Student: A tyrosine on one of the target's helices stands out at this site, with a serine and a threonine nearby. The target is NAD(P)H-dependent oxidoreductase subunit E from Candidatus Desantisbacteria, possibly just one domain of it.

Target sequence: MFKQEKIDRLTGVIDKYCHQEGSLMTILQRAQEIFNYLPEEALSMIGKKLKIPLSKIYGVVTFYSAFHLTPHGKYSIIACRGTGCQVKGSKKILHTIKETIGINEGETREDLMFSLDTVSCLGACALAPVMVINKDYFGKMTPEKVRTIFGQYEK

Starting minibinder sequence: GPEKEFKELEKEQKEFEKEIEEFEKELKKEKPSKELKDLKVLAKRFSKVMKEDWEEMKKESDPEELKKYIKDNKKTFKRLKRKLKKIKAQ

Predicted complex (target, then binder):
């Protein structure tokens, strides 16, 4: 069950943009800002109000990897676990991230602050070890740098 | 006709949902990634809403609109399959 505040905010976003052509993408982005993911109920509200078939809405969601369909943390952390990055110590960086924020790969922290995932390659091996938080790349990572960066988010 | 094409697409989507479940079982002790969890939800919801839209469209839409609907949803399904392929390659 979602708080009525978030439902009211989504309604306001829909009402603001519903008469603009091509507004679906904007509305989906704002919905994800409100809920940190795209709940089924939110997508149903959008489809009903915009008079768009839900299959089309899911088509758009499928196209953009930035959309999340299960609960997701405010800060999405992606760490590299590829073999090339492991030579430069990415395994220790991943371990330090897990210890610092208290979750494992594939998990979202209970307070919905962080989600942690890994990928085989971030495409930034020259900066390895690399960590990404949302759209921000952090290169040449050390355990101390991990703790310093996440200390800023806990405040 | 369009009905037969839709049923073929629906069958392929159910097989895809089973493929996702089988891949999850292969992971055993490893937790599925966030991407895989989202893909599973997406595949199941898309299949459901596609069928619901189809049943409504059959009542009043002409054959060309039905063919376009099938074509558009085949494109979405191709994207779903590419997502699973990328996840398996990780």
């Amino acid at each position: 069950m979602f708080k009525q505040e978030k439902i009211d905010r989504l309604t306001g976003v829909i009402d603001k943009y519903c008469h603009q052509e091509g507004s679906l993408m904007t509305i989906l982005q704002r919905a994800q800002e409100i809920f940190n993911y795209l709940p089924e109920e939110a997508l149903s509200m959008i489809g009903k109000k915009l008079k768009i078939p839900l299959s089309k809405i899911y088509g758009v969601v499928t196209f953009y990897s930035a959309f999340h369909l299960t609960p997701h943390g405010k800060y999405s952390i992606i760490a590299c676990r590829g073999t090339g990055c492991q030579v430069k110590g990415s395994k220790k960086i991943l371990h330090t991230i897990k210890e610092t924020i208290g979750i494992n790969e594939g998990e979202t922290r209970e307070d919905l602050m962080f989600s942690l995932d890994t990928v085989s390659c971030l495409g930034a091996c020259a900066l390895a070890p690399v960590m990404v938080i949302n759209k921000d790349y952090f290169g040449k990572m050390t355990p101390e740098k991990v703790r310093t960066i996440f200390g800023q988010y806990e405040k | 006709g369009p009905e037969k094409e839709f049923k073929e697409l629906e069958k392929e989507q159910k097989e895809f949902e089973k493929e996702i479940e089988e891949f999850e079982k292969e992971l055993k002790k490893e937790k599925p990634s966030k991407e895989l969890k989202d893909l599973k939800v997406l595949a199941k919801r898309f299949s459901k809403v596609m069928k619901e839209d189809w049943e409504e469209m059959k009542k009043e839409s002409d054959p060309e609109e039905l063919k376009k609907y099938i074509k558009d949803n085949k494109k979405t399904f191709k994207r779903l399959k590419r997502k699973l392929k990328k996840i398996k390659a990780q």

Tutor: Those are the target's Tyr58, Ser55 and Thr62, which face the binder's second and third helices. All structures and outcomes here are computed with a structural model, so they are plausible but untested by measurement. Each step edits the baseline, the best binder so far.

Student: What does Glu35Trp do in the second helix?

Tutor: It is predicted to leave the complex about as stable as before. The glutamate has no lasting target contact, while tryptophan hydrogen-bonds to the target's Asp117. That bond brings no clear benefit, and the baseline stays.

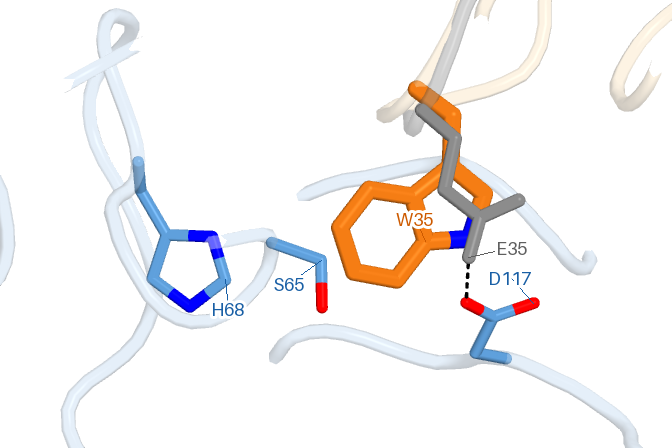
Glu35Trp near target Ser65, His68 and Asp117, with the old side chain gray, the new one orange and target residues blue. Each close-up shows one of several predicted models, with close polar atoms joined by dashes; a bond that most other predictions lack is treated as absent in the text.

Student: And Glu3Ser in the first helix, with Asp62Ser in a loop?

Tutor: The pair is predicted to destabilize the complex, so it is dropped. Neither position holds a target contact before or after. Elsewhere, binder Lys31 loses its salt bridge to target Glu107, and binder Lys34 and Lys37 lose hydrogen bonds to the target's backbone. Any effect seems indirect.

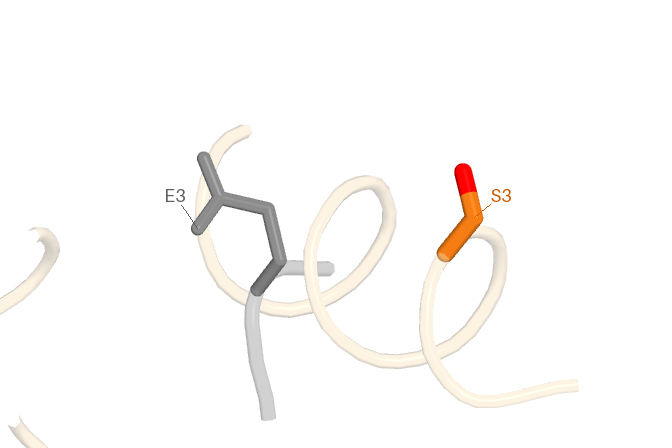
Glu3Ser, with the old binder laid onto the new pose and no target residue close enough to draw.

Student: What about Leu80Tyr in the third helix?

Tutor: A large destabilization is predicted, and leucine stays. It rests against target Thr62, whereas the tyrosine variant cannot be placed reliably. The longer, rigid ring may not fit there.

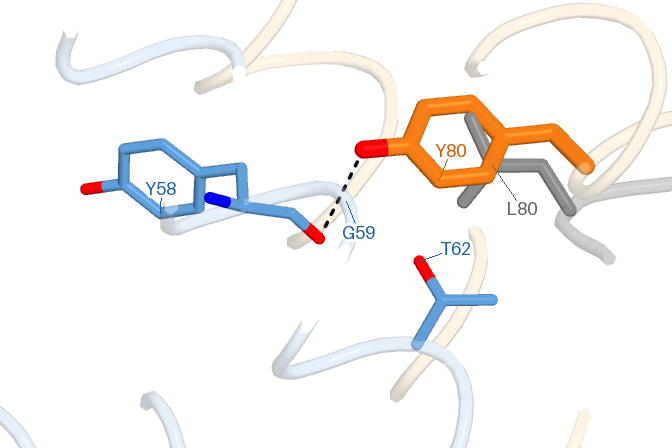
Leu80Tyr beside target Tyr58, Gly59 and Thr62.

Student: How do Arg45Ala and Lys48Leu fare in the second helix?

Tutor: Together they are predicted to destabilize the complex severely, and are discarded. The arginine lies against target Glu40 and Tyr58, and the lysine just grazes Glu40. The variant has no dependable binding position. Removing positive charge near that glutamate could hurt, as could uncovering the tyrosine, but the edits cannot be judged separately.

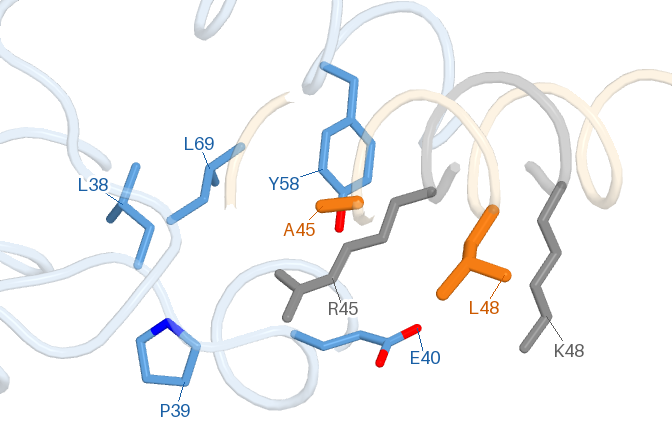
Arg45Ala and Lys48Leu, laid onto the earlier design's pose, near target Leu38, Pro39, Glu40, Tyr58 and Leu69.

Student: What follows from Asn73Leu in the third helix?

Tutor: It is predicted to destabilize the complex, so asparagine remains. Either side chain only brushes target Ser55, though leucine cannot hydrogen-bond to its hydroxyl. Farther off, binder Lys34 trades its bonds to target Thr70 for a salt bridge with target Asp117, and binder Lys31 loses its salt bridge. The local contacts explain little.

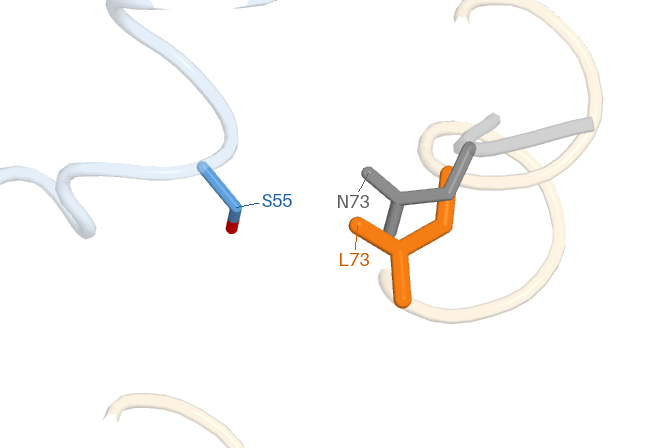
Asn73Leu beside target Ser55.

Student: And Val49Ile, in the second helix?

Tutor: The prediction is a strongly destabilized complex, and the edit is rejected. Both residues sit against target Leu54, Ser55 and Tyr58. With isoleucine, however, binder Asp53 loses its contact with target Pro53 and its bond to the Ser55 backbone. One extra carbon may be enough to wedge the helices apart.

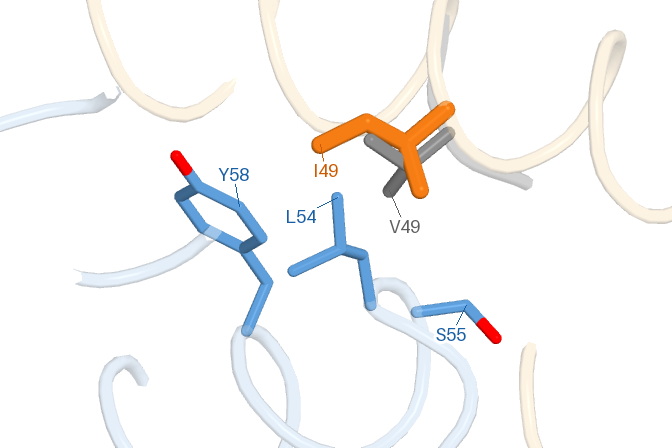
Val49Ile against target Leu54, Ser55 and Tyr58.

Student: What happens with Phe46Lys and Lys48Gln, on the same helix?

Tutor: They are predicted to destabilize the complex and are not kept. The phenylalanine touches target Ser55 and the original lysine skims target Glu40, but neither replacement holds a contact. Binder Asp53 and Tyr69 also each lose a hydrogen bond to Ser55. The ring may support that cluster, though either edit could be responsible.

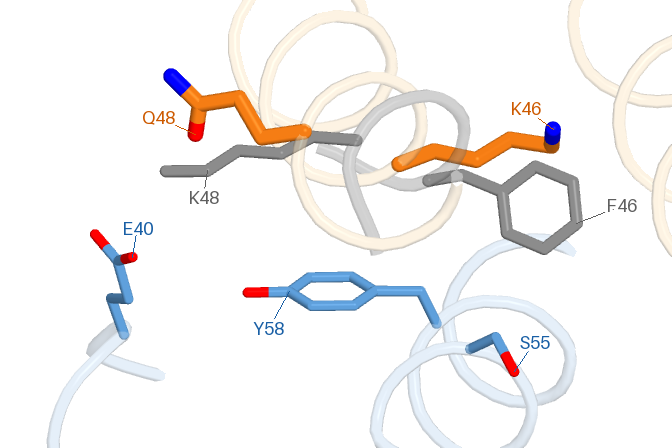
Phe46Lys and Lys48Gln near target Glu40, Ser55 and Tyr58.

Student: What does Thr76Lys do in the third helix?

Tutor: It is predicted to destabilize the complex sharply, so threonine stays. Threonine nestles against target Gly59 and Thr62. Lysine keeps Gly59 and reaches the backbone of target Ser55, but leaves Thr62. Binder Phe46 loses Ser55, and binder Lys31 gives up its salt bridge and ends up near the like-charged target Arg81. A long side chain facing glycine probably displaces the binder.

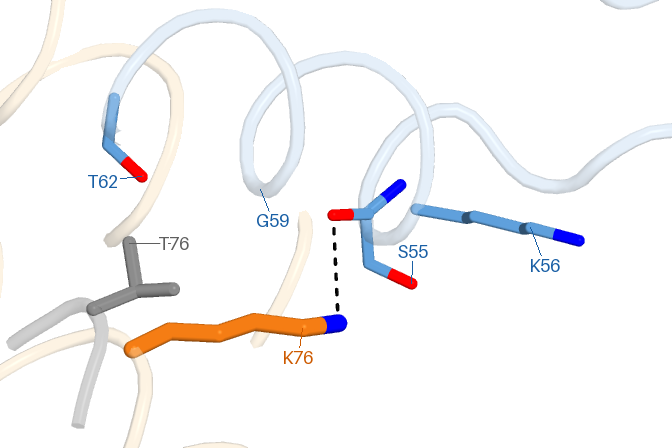
Thr76Lys near target Ser55, Lys56, Gly59 and Thr62.

Student: And Lys34Ser with Arg45Tyr, both in the second helix?

Tutor: Strong destabilization is predicted, and the baseline holds. The lysine hydrogen-bonds to target Thr70 and Pro71 and leans on His72; serine bonds to target Asp117 instead. Tyrosine keeps the arginine's contacts with target Glu40 and Tyr58, adding a hydrogen bond to Glu40. Yet binder Asp53 loses target Pro53 and the Ser55 backbone. New bonds apparently fail to offset disruption there, whichever edit causes it.

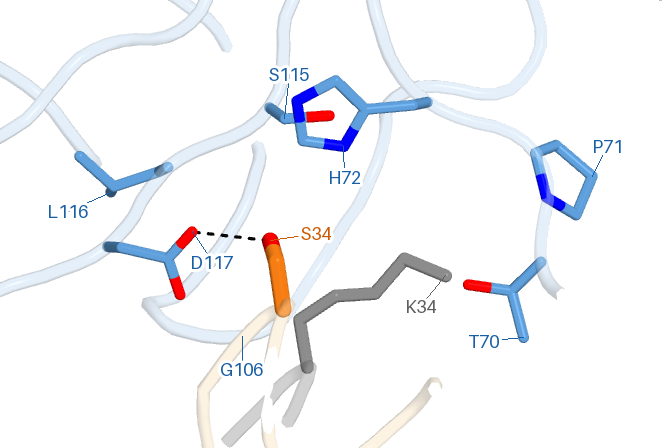
Lys34Ser among target Thr70, Pro71, His72, Gly106, Ser115, Leu116 and Asp117.

Student: What about Lys37Ser in the second helix and Arg79Thr in the third?

Tutor: Predicted stability hardly moves, so the baseline is unchanged. The lysine's bond to the backbone of target Gly106 gives way to a faint touch on target Thr70. Threonine retains the arginine's contact with target Thr62, but loses Phe63 and the bond to the Gly59 backbone. Those contacts look dispensable.

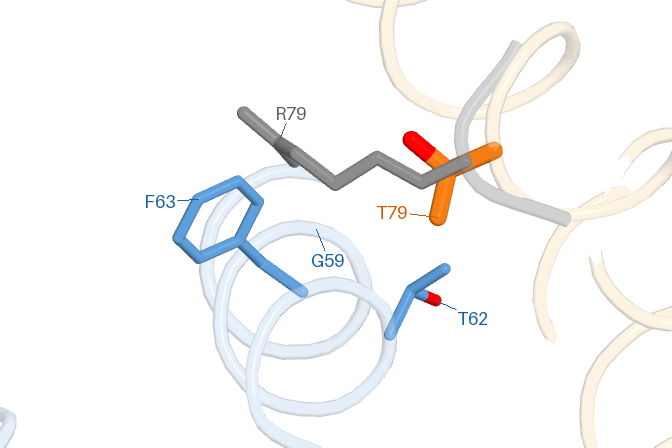
Arg79Thr near target Gly59, Thr62 and Phe63.

Student: How does Val49Ala fare?

Tutor: It is predicted to stabilize the complex and becomes the baseline. Alanine still meets target Leu54, Ser55 and Tyr58. Binder Phe46 now reaches Tyr58 and binder Arg45 bonds to the backbone of target Leu38, although binder Tyr69 no longer rests against Ser55. Taken with the isoleucine result, this suggests that less bulk lets the helix settle closer. Alanine also suits helices better than valine does.

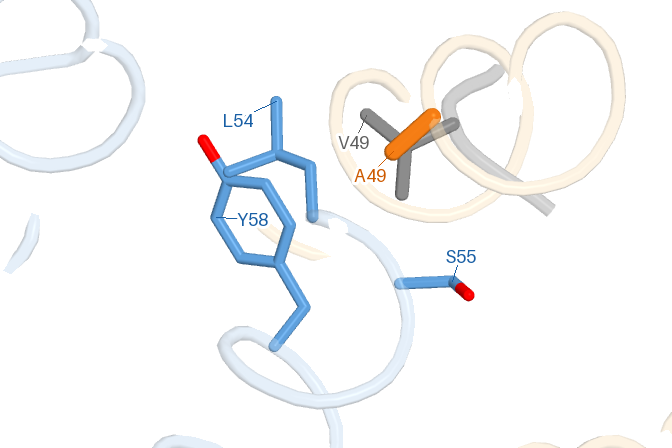
Val49Ala against target Leu54, Ser55 and Tyr58.

Student: What comes of Leu80Val?

Tutor: No real change in stability is predicted, and leucine is retained. Valine only grazes target Thr62, where leucine makes fuller contact. Binder Arg79 bonds to the backbone of target Gly59, while binder Asp38 loses target Leu69 and binder Lys31 loses its salt bridge. This position seems to tolerate shrinking better than a tyrosine ring.

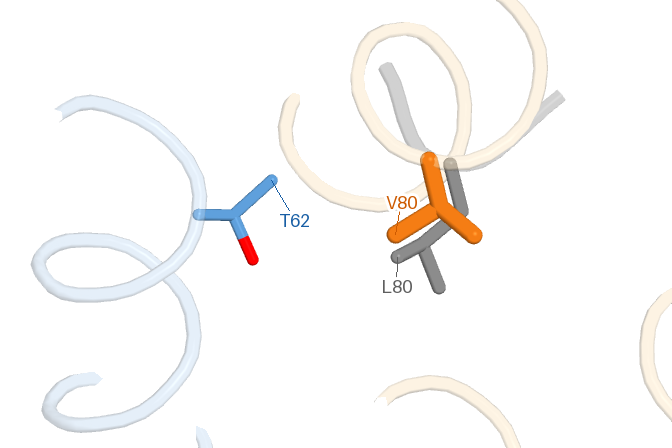
Leu80Val beside target Thr62.

Student: And its neighbor, with Arg79Tyr?

Tutor: The complex is predicted to be about equally stable, so arginine stays. It lies against target Thr62 and Phe63; tyrosine keeps only Phe63, while binder Thr76 picks up Thr62. As the earlier threonine suggested, this position appears permissive.

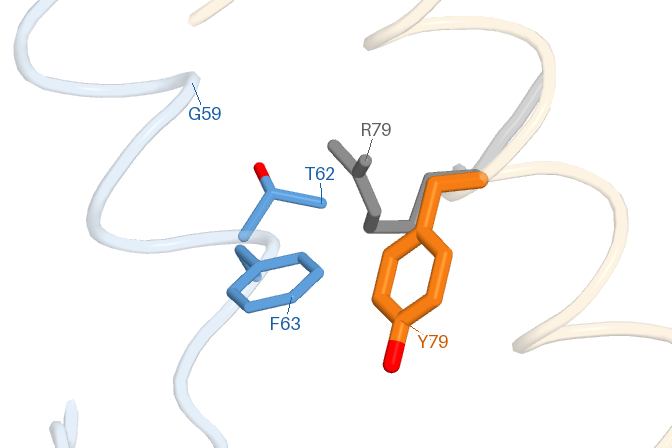
Arg79Tyr near target Gly59, Thr62 and Phe63.

Student: What do Lys34Ile and Asp38Gln do in the second helix?

Tutor: The pair is predicted to stabilize the complex, and both enter the baseline. The lysine contacts target Thr70 and His72. Isoleucine instead lies against target Gly106, Ser115 and Asp117, with its backbone bonding to Asp117. Glutamine preserves the aspartate's contact with target His68 and its hydrogen bonds to the Leu69 backbone and Thr70. The binder's terminal Gln90 also gains target Val119 and Ser120. Nonpolar packing on the target's strands may help, but neither edit can take the credit alone.

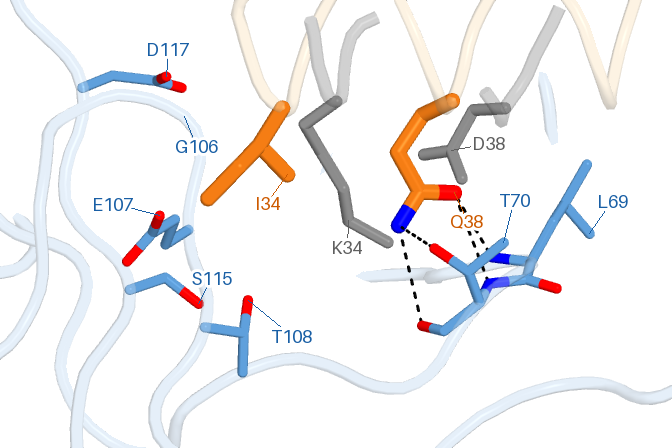
Lys34Ile and Asp38Gln near target Leu69, Thr70, Gly106, Glu107, Thr108, Ser115 and Asp117.

Student: What about Gln38Leu?

Tutor: It is predicted to destabilize the complex greatly, so glutamine stays. Leucine makes only glancing contact with target Thr70, losing His68 and the hydrogen bonds to Leu69 and Thr70. Binder Ile34 also loses target Ser115 and its bond to Asp117. This target loop presents polar backbone groups, which probably need a partner that leucine cannot supply.

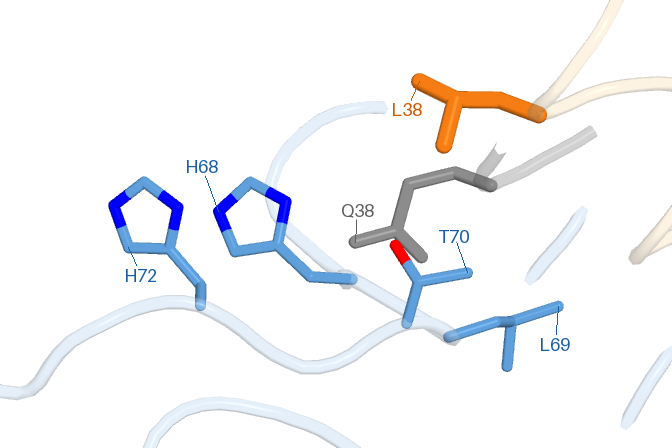
Gln38Leu beside target His68, Leu69, Thr70 and His72.

Student: And Glu30Tyr in a loop, with Ala49Leu?

Tutor: A major destabilization is predicted, and neither is carried forward. The glutamate brushes target Arg81 and the alanine fits against target Leu54, Ser55 and Tyr58, but the variant has no trustworthy placement. Crowding by leucine would agree with the isoleucine result, though the tyrosine may contribute.

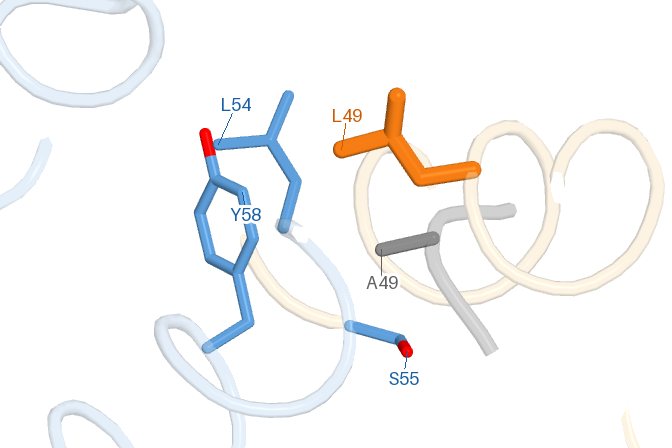
Ala49Leu near target Leu54, Ser55 and Tyr58.

Student: Which design comes out best overall?

Tutor: The one carrying Val49Ala, Lys34Ile and Asp38Gln. It is predicted to form a far more stable complex than the starting binder, with a confidently modelled interface.

Final sequence: GPEKEFKELEKEQKEFEKEIEEFEKELKKEKPSIELKQLKVLAKRFSKAMKEDWEEMKKESDPEELKKYIKDNKKTFKRLKRKLKKIKAQ

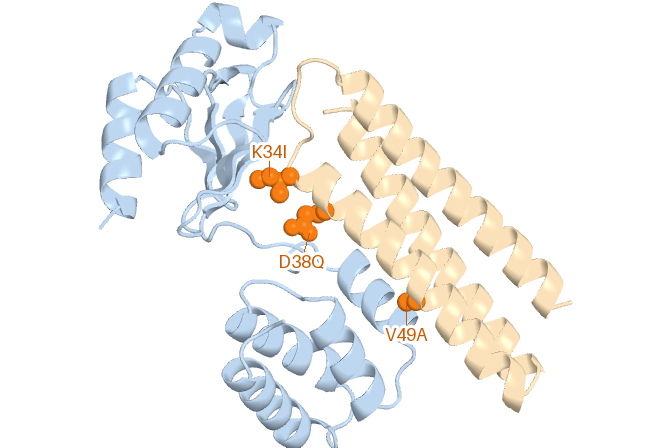
The whole final complex, with the target pale blue, the binder pale orange and side chains that differ from the start as orange spheres.

Student: So what does this target want from a binder?

Tutor: The predictions favor a close fit around target Leu54, Ser55 and Tyr58, with a very small side chain at binder position 49. Around it, they favor keeping binder Phe46 and Arg45 against Tyr58, Lys48 paired with target Glu40, and Asp53, Tyr69 and Asn73 bonding to Ser55. Facing target Gly59 and Thr62, they favor compact threonine at binder position 76 and an aliphatic residue at 80, while 79 is flexible.

At the target's Leu69 and Thr70 loop, they favor a hydrogen-bonding side chain at binder position 38, best seen as glutamine combined with isoleucine at 34 against the neighboring strands. They disfavor added bulk at binder positions 49, 76 and 80, a nonpolar residue at 38, and new hydrogen bonds gained at the expense of the fit around the target's Ser55.